Shaping a minibinder against an ACT domain-containing protein

Our target is an ACT domain-containing protein, or possibly one domain of it, from an unclassified Candidatus Omnitrophota bacterium: MIKAVLERQLMISVNNDVGMLAAVTSVITSTGINLLANCAYAIDNKAAFMFVTDDNNAAKKLLESHNVGVQEEEVIILSIDNKPGVLRAVTDKIAEAGIDLTLMYGSVDPGAELARIVMVAKNNLDVMMLIKTELERS

Our starting design is a minibinder of 75 residues: DLEVKMIKGFSLKIKTKKERQEFLKEAGKLIDDVWESLFNDEDLKDVVPVEFLLPELPDGRVKVFAAKIKRKKEN

This is the structural model for those sequences.
Amino acid sequence: MIKAVLERQLMISVNNDVGMLAAVTSVITSTGINLLANCAYAIDNKAAFMFVTDDNNAAKKLLESHNVGVQEEEVIILSIDNKPGVLRAVTDKIAEAGIDLTLMYGSVDPGAELARIVMVAKNNLDVMMLIKTELERS
Amino acid sequence: DLEVKMIKGFSLKIKTKKERQEFLKEAGKLIDDVWESLFNDEDLKDVVPVEFLLPELPDGRVKVFAAKIKRKKEN
């Protein structure tokens, strides 16, 4: 299976504080909100934490109640069979089409049938059209 | 509570569309190799899944890495 949908990602930017990202994650998960995907990276003294939840509105409100500013961004959620070669087929097609990916992250649970990948491109609709016309399997 | 069993990655500064296409192909292959290693390891019942990241950094650099991570058995 290869299937893509447009969704929203939450993003925070904080000073690169060792405990801050752990605290944010704990706040979100302690209320029963599930993290579907997340990614963190640091640039100089800043850290970006990006995540997708099963209730982004609740997660955003919760973080804002703790004085954490939250940005939202459109993302592509790619659902694929959890086996080698499937993601590579997608990234090869994106590369061949000359579409600029600016972000891609995800994780693979060994026991899961599907993997969830988050992608951002300079033009997300180009990726959506490529997947739906050339790769998507029902 | 987590232990990295394998990590592969690279970083490049790219300027052209051709370089960007080649980077994404090379990144896809790197990720796929780590993904495949997940299924070739008979002890993976307790392994945290492969993680990968492909951010565009402010200075025009791109980075890819993929890691196979094992969760410590503390259930």

The site has two parts. The binder's first helix lies across the target's helix from L87 to E96 and the loops at either end. The binder's second strand pairs with the target's strand from T102 to V108 and reaches over to the target's C39 and Y41.

Every structure and binding change here comes from computation, not from the lab. Each trial makes substitutions in the current lead, initially the starting design, and is compared with it.

In the first trial, the binder bearing K29E+L57I is predicted to fall far short of the current lead. The binder's K29 rests against the target's R88, while L57 only grazes the target's Y41 and I43. Glutamate beside arginine sounds attractive, but the variant has no reliable pose in which to look for a salt bridge.

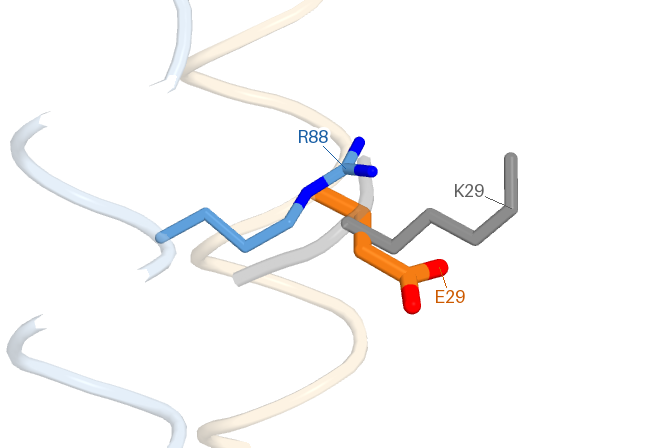
K29E beside the target's R88, with the old side chain in gray, the new one in orange and target residues in blue. In every panel, a dashed line is a polar contact in that particular model; the text counts only contacts that most of the models share.

With W35H+V50L, affinity will probably drop sharply. The binder's W35 covers the target's I80, K83, P84, L87, V108 and A115 and hydrogen-bonds to N82, while its V50 pairs backbones with V108. No convincing pose remains. The smaller, more polar histidine may cover this patch poorly, though V50L could also be responsible.

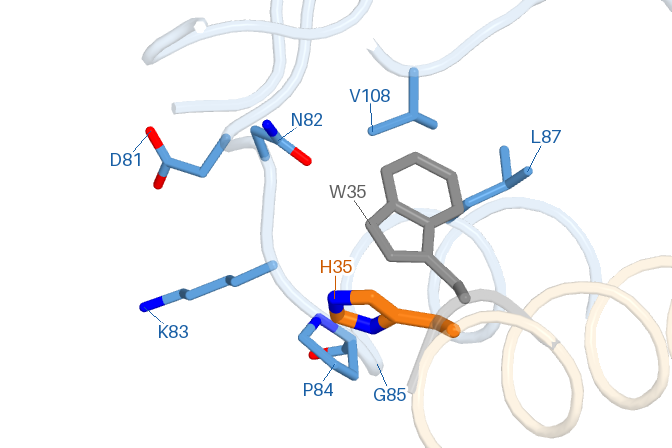
W35H laid onto the earlier design's pose, near the target's N82, P84, L87 and V108.

Introducing K29V+F39L greatly lowers predicted affinity. These substitutions alter the side chain lying on the target's R88 and remove a ring that sits against its N82 and P84. The model cannot place this variant with confidence, so we cannot say which contact matters.

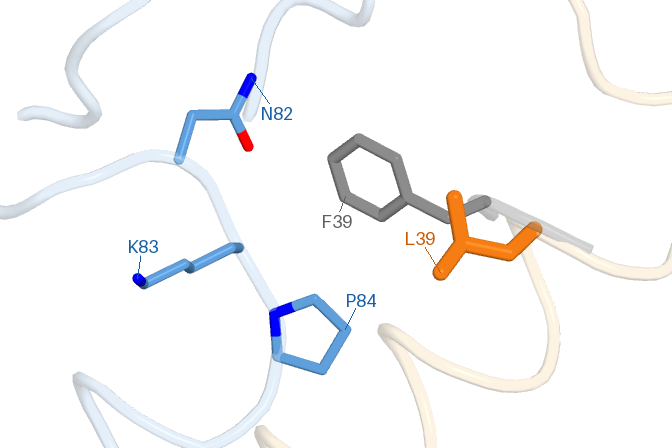
F39L laid onto the earlier design's pose, beside the target's N82, K83 and P84.

Following L53I+L54R, the binder is expected to bind far more weakly. Its L53 touches the target's C39, and its L54 both pairs with and leans on the target's M104. The pose becomes uncertain. One possibility is that charged arginine is a poor neighbour for that methionine.

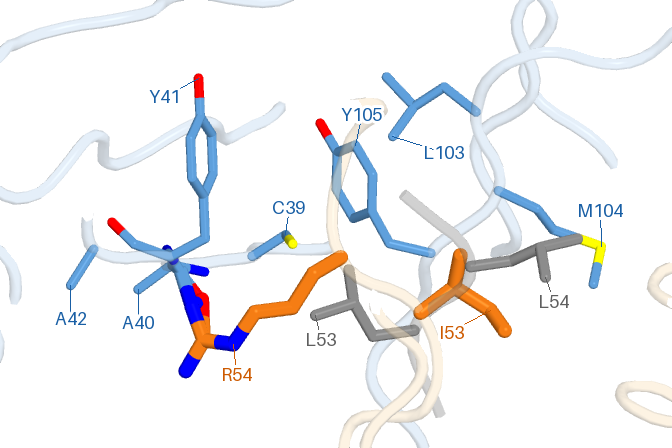
L53I+L54R with the target's C39, Y41 and L103 to Y105.

The binder bearing L24W+F39L+F52I is predicted to do much worse than the current lead. Besides the F39 ring, this changes two hydrophobic anchors: the binder's L24 sits among the target's T91, I94, A95 and L101, and its F52 among L87, M104, Y105, G106 and I117. Tryptophan may crowd one pocket while isoleucine underfills the other, but there is no trustworthy pose to check.

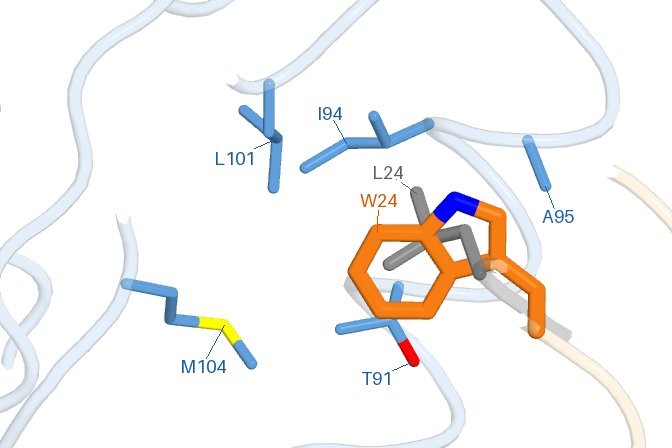
L24W among the target's T91, I94, A95, L101 and M104.

With R20K+P58E, affinity will probably fall steeply. The binder's R20 forms a salt bridge with the target's D100 and hydrogen-bonds to the L101 backbone, while its P58 touches the target's I43. Lysine keeps the charge but lacks arginine's spread of hydrogen-bond donors. That is only a possible cause, since this variant also finds no dependable pose.

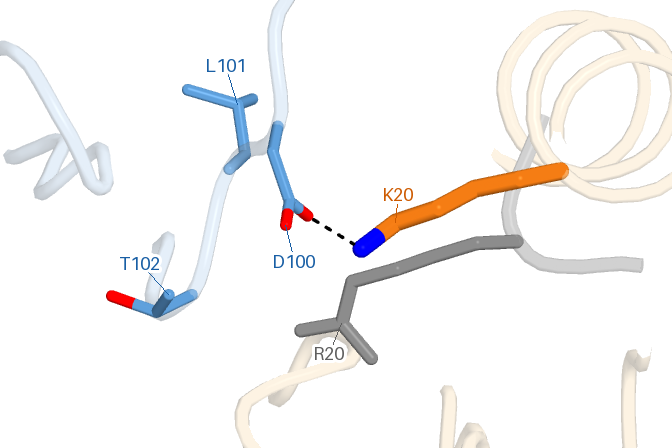
R20K beside the target's D100, L101 and T102.

Introducing L44F+F52L+E56D lowers predicted affinity by a wide margin. The binder's L44 only brushes the target's P110, its E56 pairs with T102, and its F52 again loses the ring. Aspartate generally suits strands less well than glutamate, so the pairing might suffer too. The pose is too uncertain to tell.

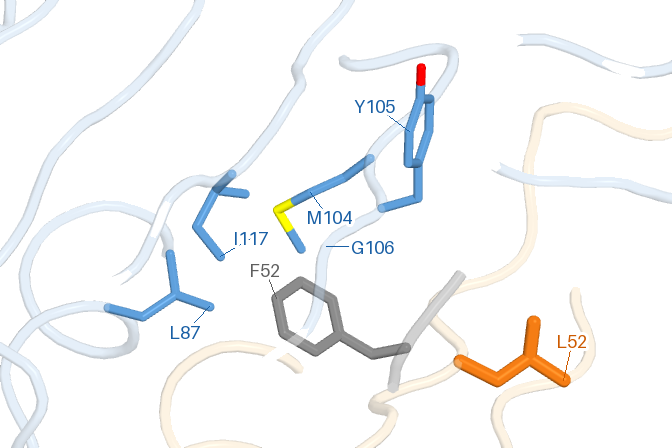
F52L laid onto the earlier design's pose, among the target's L87, M104 to G106 and I117.

Following W35Y+E51D+P55I, the binder is predicted to bind more strongly, and it becomes the current lead. Its Y35 keeps a ring against the target's K83, P84, L87 and V108, though it no longer reaches I80 or A115. Its D51 hydrogen-bonds to the target's S107, which glutamate hardly touched. Its I55 keeps proline's contact with the target's Y41 and adds L103, and isoleucine is generally much better suited to a strand. Any of these could contribute.

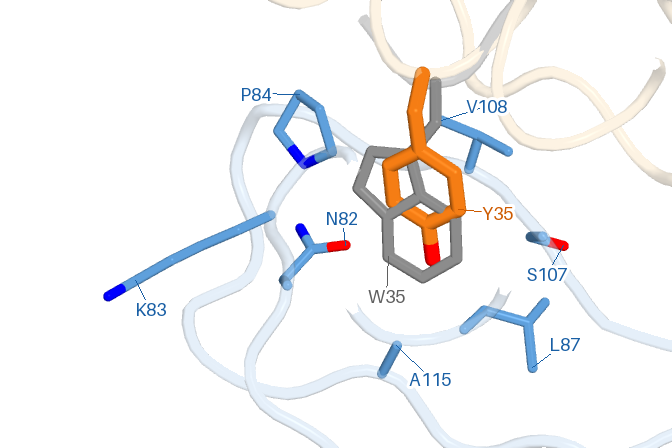
W35Y against the target's N82 to P84, L87 and V108.

The binder bearing Q21R+G28D is expected to trail the current lead badly. Its Q21 hydrogen-bonds to the backbone of the target's A95, and its G28 lies just off the target's R88 and T91. No reliable pose emerges. Glycine may mark a spot with little room for a side chain, although losing the glutamine could also matter.

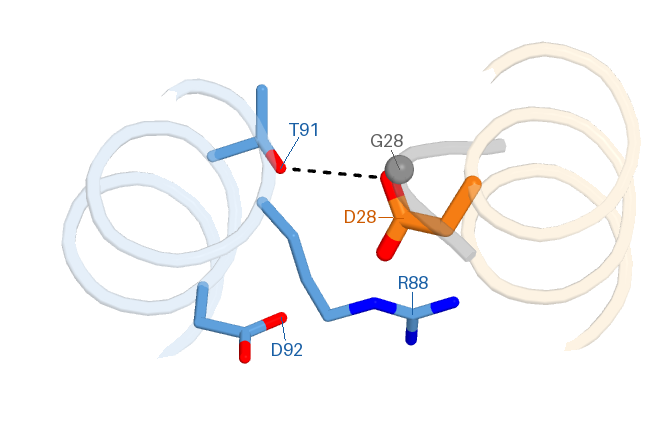
G28D near the target's R88, T91 and D92.

With P49Q+L53I, affinity will probably increase, and both substitutions are carried forward. The binder's Q49 only skims the target, giving up proline's contact with D109. Its I53, however, adds the target's L103 and Y105 to the C39 and Y41 that leucine touches, and its Y35 now hydrogen-bonds to N82. A branched, strand-favoring side chain plausibly fits this surface well. Seeing L53I in an improved design also shifts suspicion for the earlier loss toward L54R, though the backgrounds differ.

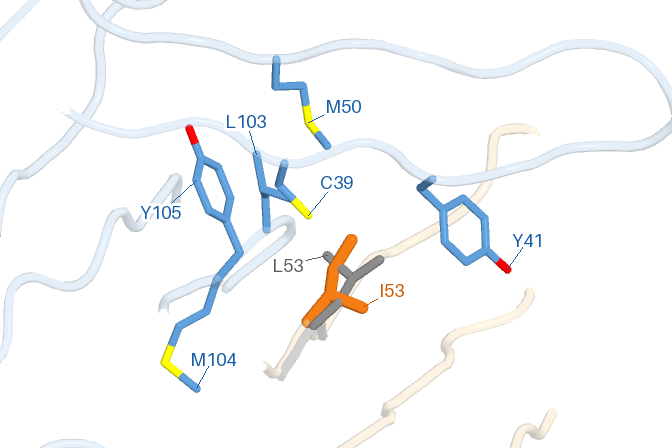
L53I among the target's C39, Y41, L103 and Y105.

Introducing Y35F+E36D+F39L leaves predicted affinity about the same, and the current lead stays. Without its hydroxyl, the binder's F35 loses the hydrogen bonds to the target's N82 and K83 backbone and rests on V108 alone. Its L39 scarcely reaches the target's P84, which D36 still touches. These thinner contacts do not explain the steady outcome, but F39L is evidently tolerable in this setting.

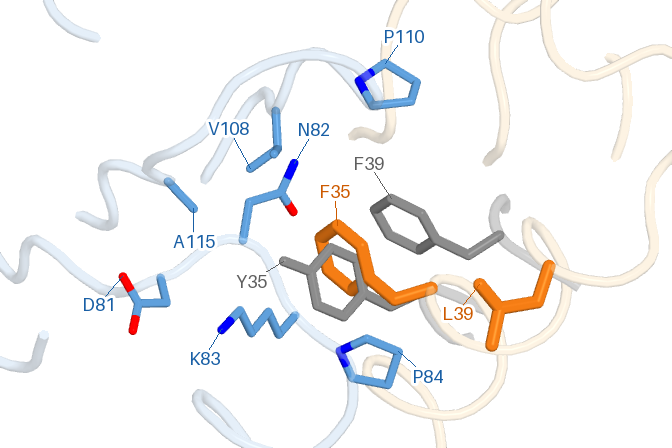
Y35F+F39L near the target's N82 to P84, V108 and P110.

Following L24Q+D32N+V48L, the binder is expected to bind about as strongly as before, so nothing is kept. Its Q24 leaves leucine's hydrophobic pocket to touch the target's D100 and hydrogen-bond to the L101 backbone. Its N32 trades a hydrogen bond to the target's G85 backbone for bonds to the R88 backbone and T91, while L48 stays peripheral. New polar contacts may offset the lost packing.

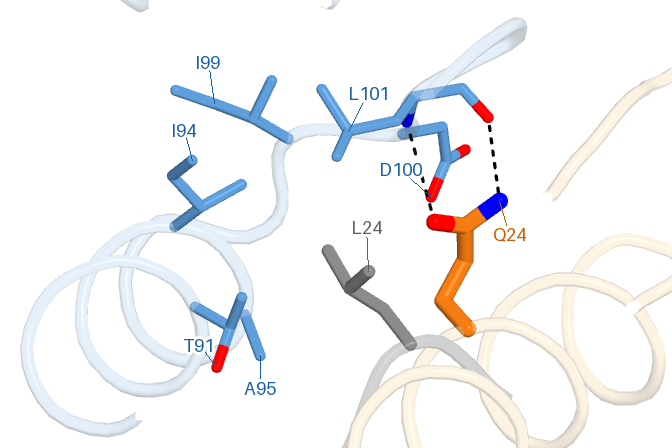
L24Q near the target's T91, I94, A95, D100 and L101.

The binder bearing K29N+F52L+L57F is predicted to perform far below the current lead. Its N29 hydrogen-bonds to the target's R88, and its F57 touches Y41 as well as I43. Its L52 keeps the backbone pairing with the target's G106 but loses the packing on L87, M104, Y105, G106 and I117. The emptied pocket is a likely cause, although the binder's K25 also slips off the target's A95 and E96.

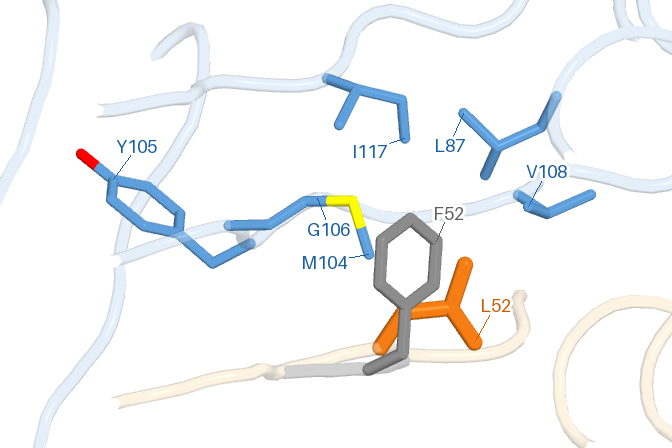
F52L with the target's L87, M104 to G106 and I117.

With E36D+L38M+V50I, affinity will probably rise, giving us a new current lead. The binder's D36 keeps the contact with the target's P84. Its M38 lets go of the target's V108 but stays on P110, while its I50 adds side-chain packing to the backbone pairing with V108. The binder's L44 and V47 also settle onto P110. Closer hydrophobic cover at this end of the strand may account for the gain.

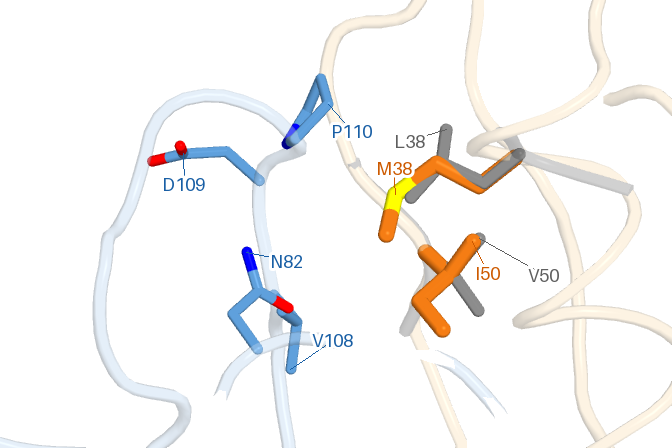
L38M+V50I beside the target's V108, D109 and P110.

Introducing G28L+D33E+K68V lowers predicted affinity. The binder's L28 now presses on the target's T91 and M104, while its E33 hardly meets R88 and its V68 makes no lasting contact. Meanwhile its L24 loses the target's T91 and I94, and its Q21 loses the hydrogen bond to A95. The added bulk seems to displace the helix.

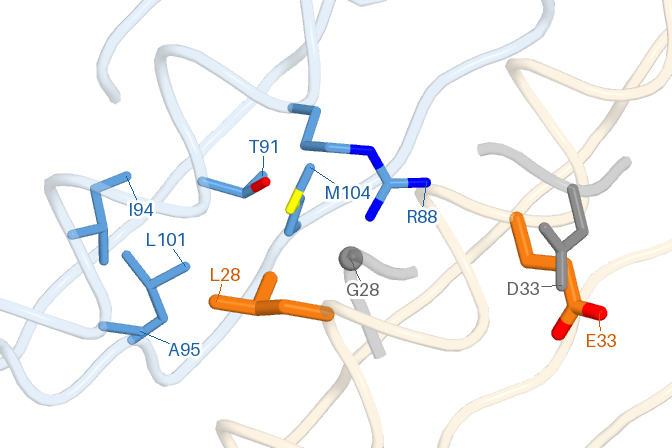
G28L+D33E near the target's R88, T91, I94 and M104.

Following G28L+D32A+D33E, the binder is expected to bind more weakly. Its L28 reaches the target's T91, I94, A95, L101 and M104, taking over much of the pocket used by its own L24. Its A32 still touches the target's R88 but loses the hydrogen bond to G85, and E33 stays marginal. The same L24 and Q21 contacts disappear as before, which points toward G28L without isolating it from D33E.

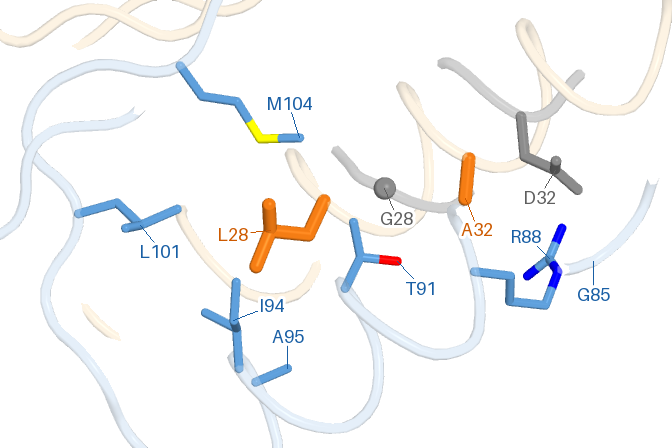
G28L+D32A with the target's G85, R88, T91, I94, A95 and L101.

The binder bearing L24Y+K29E+E56Y is predicted to be far weaker than the current lead. Its Y24 leaves the pocket for the target's D100 and L101 backbone, its E29 loses R88 rather than forming a salt bridge, and its Y56 keeps the pairing with T102. Its K25 also comes away from the target's A95 and E96. Since Q24 makes a similar move in a variant that holds level, leaving the pocket is probably not the whole explanation.

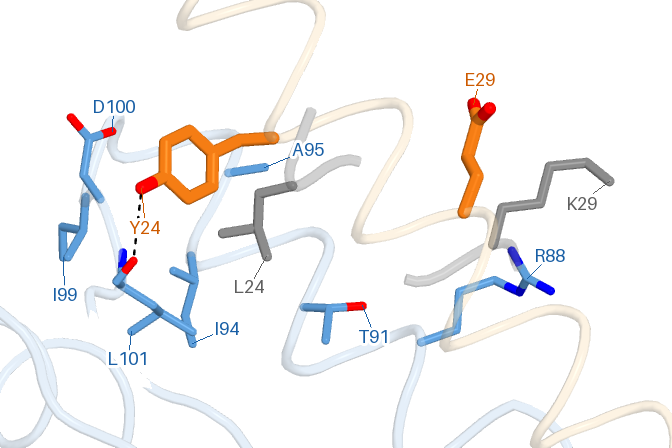
L24Y+K29E with the target's R88, T91, I94, A95, D100 and L101.

The best design overall therefore carries W35Y+E36D+L38M+P49Q+V50I+E51D+L53I+I55's substitution, P55I. It is predicted to bind far better than the start, with a confidently modelled interface: DLEVKMIKGFSLKIKTKKERQEFLKEAGKLIDDVYDSMFNDEDLKDVVQIDFILIELPDGRVKVFAAKIKRKKEN

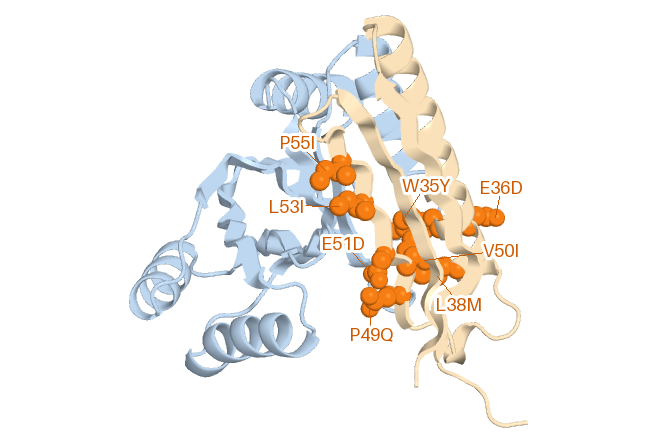
The whole final complex, with the target in pale blue, the binder in pale orange and side chains that differ from the start as orange spheres.

So what does this target want? The predictions favor a binder strand that pairs through positions 50, 52, 54 and 56 with the target's V108, G106, M104 and T102. They favor isoleucine at 50, 53 and 55, against the target's V108, C39, Y41, L103 and Y105, with aspartate at 51 for S107 and phenylalanine at 52 for the pocket by L87 and I117.

On the binder's helix, they favor an aromatic ring at 35 beside the target's P84 loop, and hydrophobic cover for P110 from position 38 and the following loop. The best design also keeps R20 and K25 for salt bridges to the target's D100 and E96, and L24 against its helix, though glutamine there can be tolerated.

The predictions argue against shrinking the binder's F52, filling the space at G28, putting arginine at 54 or replacing K29, since every variant that does so fares worse. No substitution is tested alone, however, so each of these preferences is inferred from combinations.